The target is thiaminase-2 from Actinomycetes.

Target sequence: MFHEQLIERAEPLLSKVKDHPFWSGLRDGTLPPECLSHFVEQDTGHLLPAYARALARTAAAAPSDAHTALFGRSAFSSLEARDRLRTAYGELAGELGLRAARDDAPVDPATHAHAAFFAAASATSFVAGVGALLPMVWFNHQVSDDLLARRSSPRYAPWIEVYHPGEGYRYAVKGFLAMVDAVAEQASERQRRELVEQFSLSIRYEWAFAETAWSRAGWPV

Starting binder sequence: SSDMLKAPALFDIMKALLSEKDLSFAMDLLEEAYEKGNLTAEDIIEKVRDHLKKKGKKIDPKVEEAIREVVNNGLGKYITIYFA

All structures and binding changes described here are computed predictions, with nothing measured at the bench.

Q: The first trial makes the replacement E35→Y in the binder. What happens?

A: Predicted affinity is essentially unchanged, and the starting design remains the baseline. E35, in the binder's second helix, forms a salt bridge with the target's K174. The uncharged tyrosine finds no lasting contact, and the binder's E31 stops resting against K174. E31 does keep its own salt bridge to that lysine, which may be why the one from E35 seems dispensable.

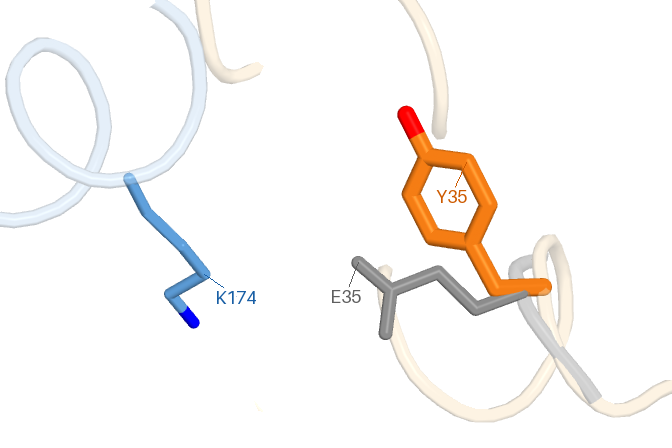
E35→Y near the target's K174, with the old side chain in gray, the new one in orange and target residues in blue. Dashes in these pictures mark polar contacts in a single prediction; the description keeps to bonds found in a majority of the models.

Q: How does the binder fare with E20→Q + D28→E?

A: Computed binding goes down, and the pair is dropped. Both residues sit in the second helix. E20 lies against the target's E167 and hydrogen-bonds to its backbone, whereas glutamine only grazes G166 and E167. At position 28, the longer glutamate keeps the salt bridge to the target's R170 and a backbone hydrogen bond to Y171, but loses aspartate's side-chain hydrogen bond and close fit with that tyrosine. Either replacement could be responsible.

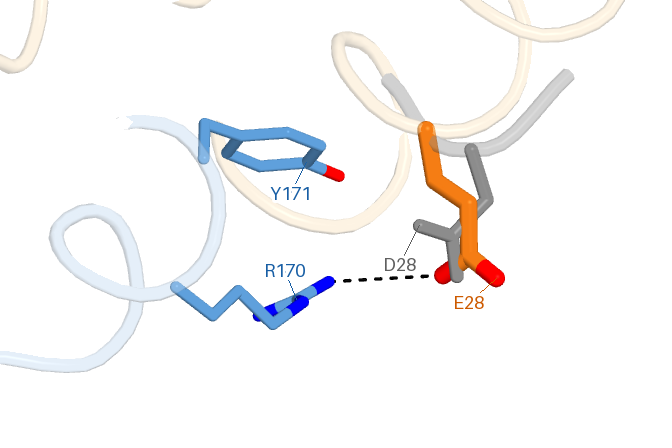
D28→E beside the target's R170 and Y171.

Q: What about E20→Y on its own?

A: This design is expected to be a weaker binder, so E20 stays. The tyrosine actually reaches more of the target, touching E167 and G168 and hydrogen-bonding to their backbone. Elsewhere, the binder's S24 gains a hydrogen bond to the target's R170, while D28 loses its close fit with Y171. The contacts don't clearly explain the decline. One possibility is that glutamate's negative charge suits this spot at the start of a target helix, where backbone NH groups are typically exposed.

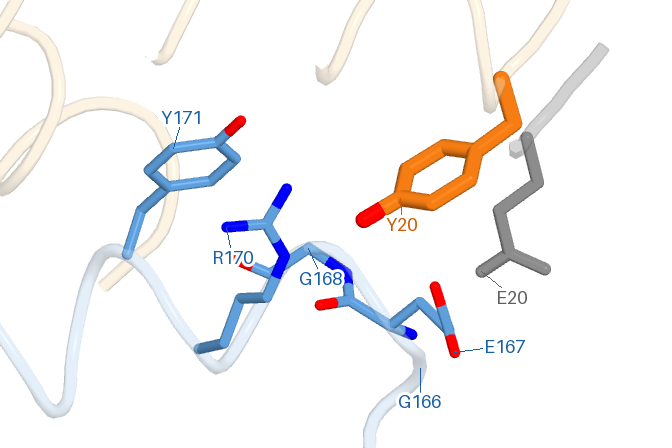
E20→Y with the target's G166, E167, G168, R170 and Y171.

Q: What does D28→N + F83→M do?

A: Predicted affinity decreases sharply, and the baseline stands. The binder can no longer be placed reliably on the target, so there are no new contacts to read. Asparagine lacks the charge that D28 uses to pair with the target's R170. Methionine removes the flat ring of F83, in the binder's fifth helix, which lies against the target's G168 and Y171. Both losses could matter, and this trial cannot separate them.

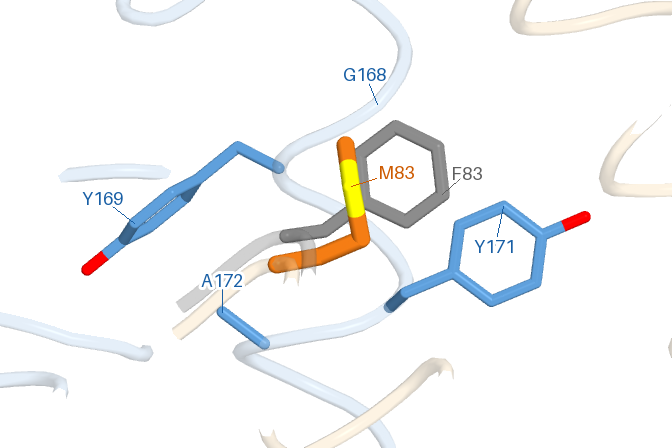
F83→M with the target's G168, Y169, Y171 and A172.

Q: Over in the binder's first helix, what comes of P8→F?

A: The binder is predicted to bind more tightly, and this becomes the baseline. Proline makes no consistent contact with the target, but phenylalanine settles against R73. An aromatic ring is a good partner for arginine, whose flat, charged end can lie along it. The binder's M4 and I81 also come to rest on the target's A69, with I81 reaching L70 too, although D28 and T80 each give up some contact with Y171. The gain plausibly comes from better coverage of the target helix carrying A69, L70 and R73.

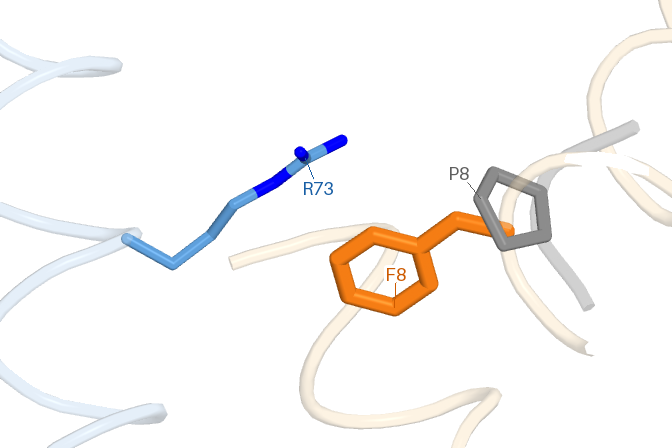
P8→F next to the target's R73.

Q: With F8 in place, what is the effect of S24→N + A84→M?

A: Computed binding falls, and neither replacement is kept. Asparagine, in the second helix, adds a hydrogen bond to the target's E167. At the binder's C-terminal tip, A84 touches the target's R73 and S74 and forms a backbone hydrogen bond with S77. Methionine keeps these contacts and extends to L70, A172, G175 and F176.

Meanwhile, the binder's I81 pulls away from A69 and L70, and its K21 loses a salt bridge to E167. A bulkier tip may displace its neighbors, though the asparagine could also contribute.

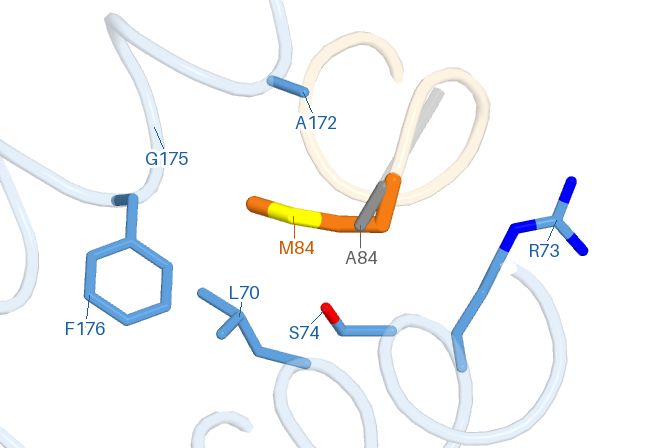
A84→M among the target's L70, R73, S74, A172, G175 and F176.

Q: And S24→I + T80→D?

A: Predicted affinity holds about level, so the baseline is unchanged. Isoleucine keeps serine's backbone hydrogen bond to the target's Y171 and leans against E167, while the binder's K21 again loses its salt bridge there. In the fifth helix, aspartate touches the target's Y171 and G175 just as T80 does. Both replacements may be tolerated, or a gain from one may hide a loss from the other.

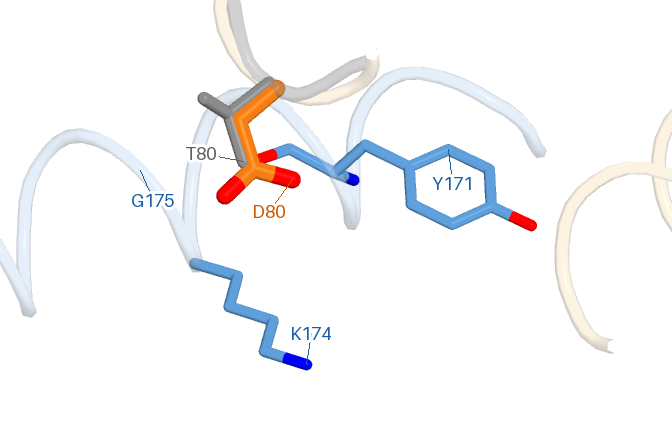
T80→D with the target's Y171, K174 and G175.

Q: Where does T80→I + A84→E lead?

A: The result is expected to be a much weaker binder and is discarded. No dependable bound arrangement emerges, so any explanation rests on the old contacts. Isoleucine removes the hydroxyl of T80 and adds bulk against the target's Y171 and G175. Glutamate brings a longer, charged side chain to the tip, where methionine met largely nonpolar target residues. Crowding or a partly buried charge could be at work.

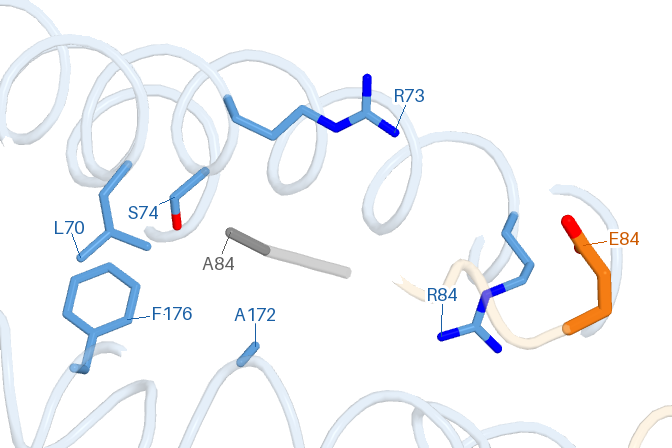
A84→E laid onto the earlier design's pose, with the target's L70, R73, S74, R84, A172 and F176.

Q: How does S24→M + I81→L compare with the baseline?

A: Predicted affinity increases, and both replacements carry forward. Methionine trades serine's backbone hydrogen bond to the target's Y171 for side-chain contact across E167, G168 and Y171. A flexible, nonpolar chain should suit the surface formed by a glycine and a nearby aromatic ring. In the fifth helix, leucine keeps isoleucine's contacts with the target's A69, L70 and R73 and adds a backbone hydrogen bond to R73.

The design comes out ahead even though the binder's M4 leaves A69 and its M27 and D28 lose some contact with Y171. How the two replacements share the credit is unknown.

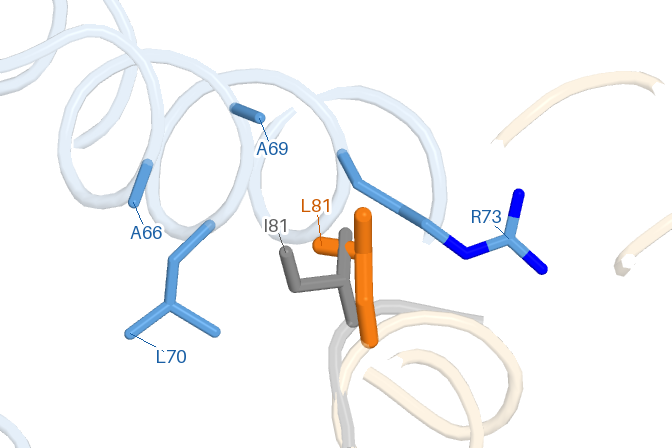
I81→L with the target's A66, A69, L70 and R73.

Q: What follows from E31→P + L81→H?

A: This version is predicted to bind more weakly and is set aside. E31 lies against the target's Y171 and forms a salt bridge with K174. Proline loses the bridge, only brushes the tyrosine and may distort the second helix. Histidine at 81 still touches the target's A69 and L70 and adds a hydrogen bond to the backbone of A66, but it no longer nestles against R73. Its polar ring may also suit this greasy patch less well than leucine.

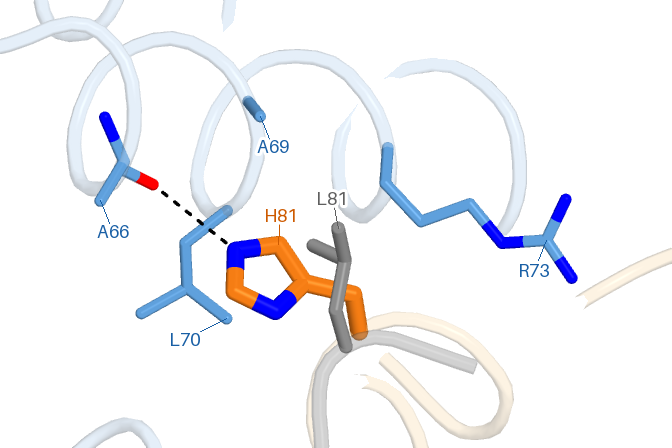
L81→H with the target's A66, A69, L70 and R73.

Q: What happens with E35→D + L81→E?

A: Computed binding drops steeply, so the baseline keeps E35 and L81. The shorter aspartate loses the salt bridge to the target's K174. Glutamate at 81 merely skims A66, L70 and R73, giving up leucine's close contacts and backbone hydrogen bond. Since E35→Y lost the same bridge at no clear cost, L81→E is the likelier cause. Even with an arginine nearby, this patch seems to prefer a nonpolar side chain.

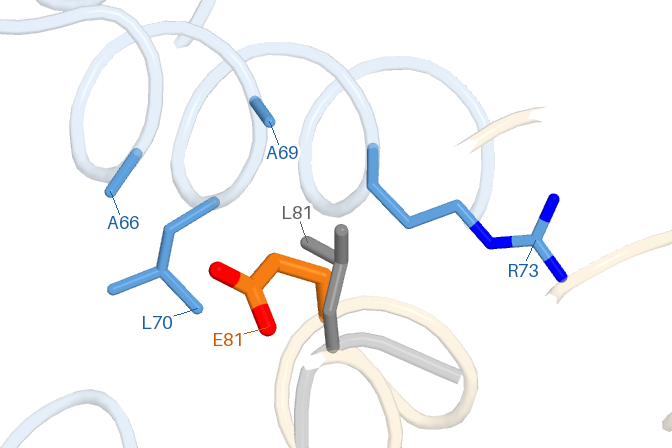
L81→E with the target's A66, A69, L70 and R73.

Q: What is the outcome of K21→N + A84→H?

A: Predicted affinity decreases by a wide margin, and the pair goes no further. K21, in the second helix, now has only glancing contact with the target's E167, and asparagine has none that persists. Histidine at the tip retains the backbone hydrogen bond to the target's S77 and adds contact with L70, R73, A172 and G175. These contacts don't account for such a large drop. As with methionine, the extra bulk may fit poorly, though losing the lysine's charge could also matter.

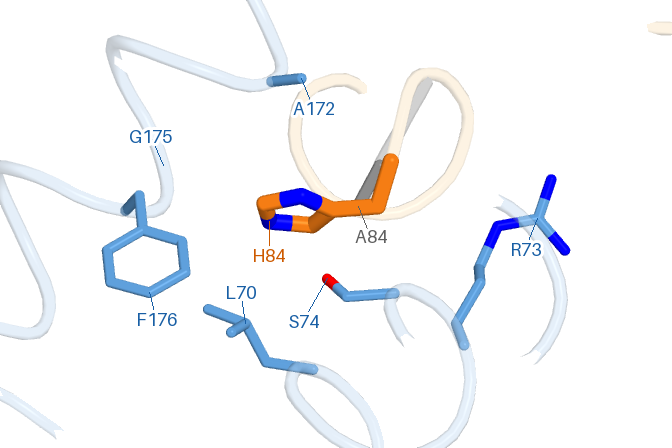
A84→H among the target's L70, R73, S74, A172, G175 and F176.

Q: What do M27→I + E31→D do in the second helix?

A: Computed binding goes up, and the pair joins the baseline. M27 has hardly touched the target's Y171 since M24 and L81 arrived, and the compact, branched isoleucine restores nonpolar contact with it. Aspartate at 31 keeps both of glutamate's roles, lying against Y171 and pairing with the target's K174. The visible change is at position 27, but the shorter acid may help too, and neither is tested alone.

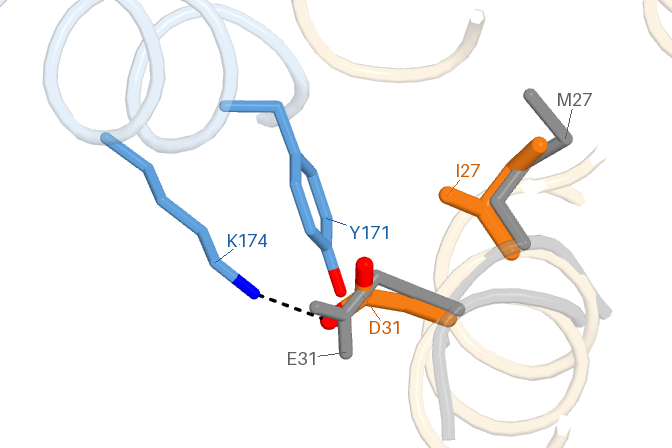
M27→I and E31→D beside the target's Y171 and K174.

Q: How does the design respond to D28→W + T80→L?

A: It is expected to be a weaker binder, and the baseline stays. Tryptophan gives up D28's salt bridge to the target's R170 and hydrogen bond to Y171, leaving only faint contact with the tyrosine. The binder's M24 also slips off Y171. Leucine at 80 touches Y171, K174 and G175 just as threonine does, so the contacts point toward position 28 without proving it responsible.

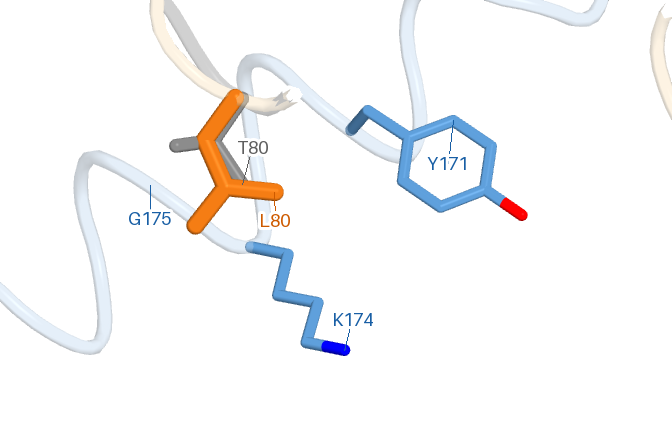
T80→L with the target's Y171, K174 and G175.

Q: And what of D28→E + A84→Q?

A: Computed binding goes down, and neither replacement is adopted. Glutamate preserves the charge at 28 but now only grazes the target's R170 and Y171, suggesting that side-chain length matters here. Glutamine at the tip keeps the backbone hydrogen bond to the target's S77, touches L70, R73 and A172, and hydrogen-bonds to the backbone of A172. Those added contacts do not rescue the pair.

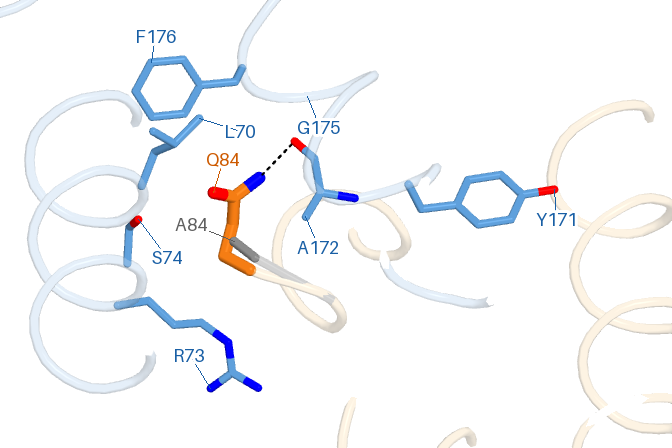
A84→Q among the target's L70, R73, S74, Y171, A172, G175 and F176.

The best design overall carries P8→F + S24→M + M27→I + E31→D + I81→L. It is predicted to bind far more tightly than the starting design, with a confidently modelled interface.

Final binder sequence: SSDMLKAFALFDIMKALLSEKDLMFAIDLLDEAYEKGNLTAEDIIEKVRDHLKKKGKKIDPKVEEAIREVVNNGLGKYITLYFA

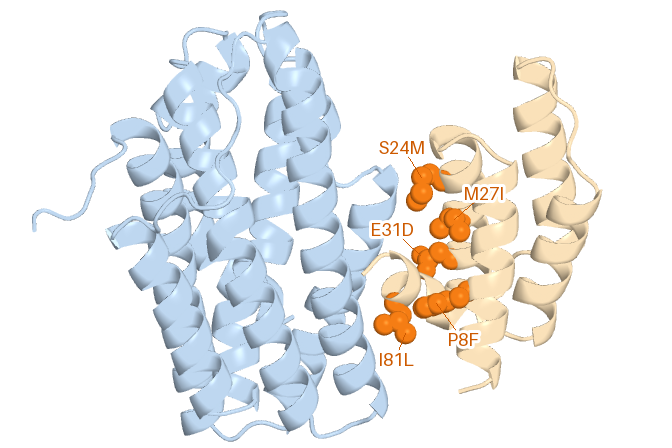
The final complex, with the target in pale blue, the binder in pale orange and the side chains that differ from the start as orange spheres.

The predictions favor a binder that covers two patches of this target. Around the target's Y171, they favor nonpolar side chains from the binder's M24, I27, I79 and F83, with T80 alongside. Acids line the edge: E20 at the backbone of the target's E167, D28 at R170 and Y171, and D31 at K174. The additional bridge from E35 appears optional.

At the target's A69, L70 and R73, the predictions favor an aromatic ring at binder position 8, the only gain traced to a single replacement, and an aliphatic residue such as leucine at 81. The backbone of the binder's L81 and Y82 hydrogen-bonds to R73, and that of A84 to S77.

They argue against tyrosine at 20, proline at 31, a polar or charged residue at 81, replacing the short acid at 28 and enlarging A84. All but the first of these cautions rest on paired replacements and are less certain. At positions 20 and 84 especially, touching more of the target does not translate into tighter predicted binding.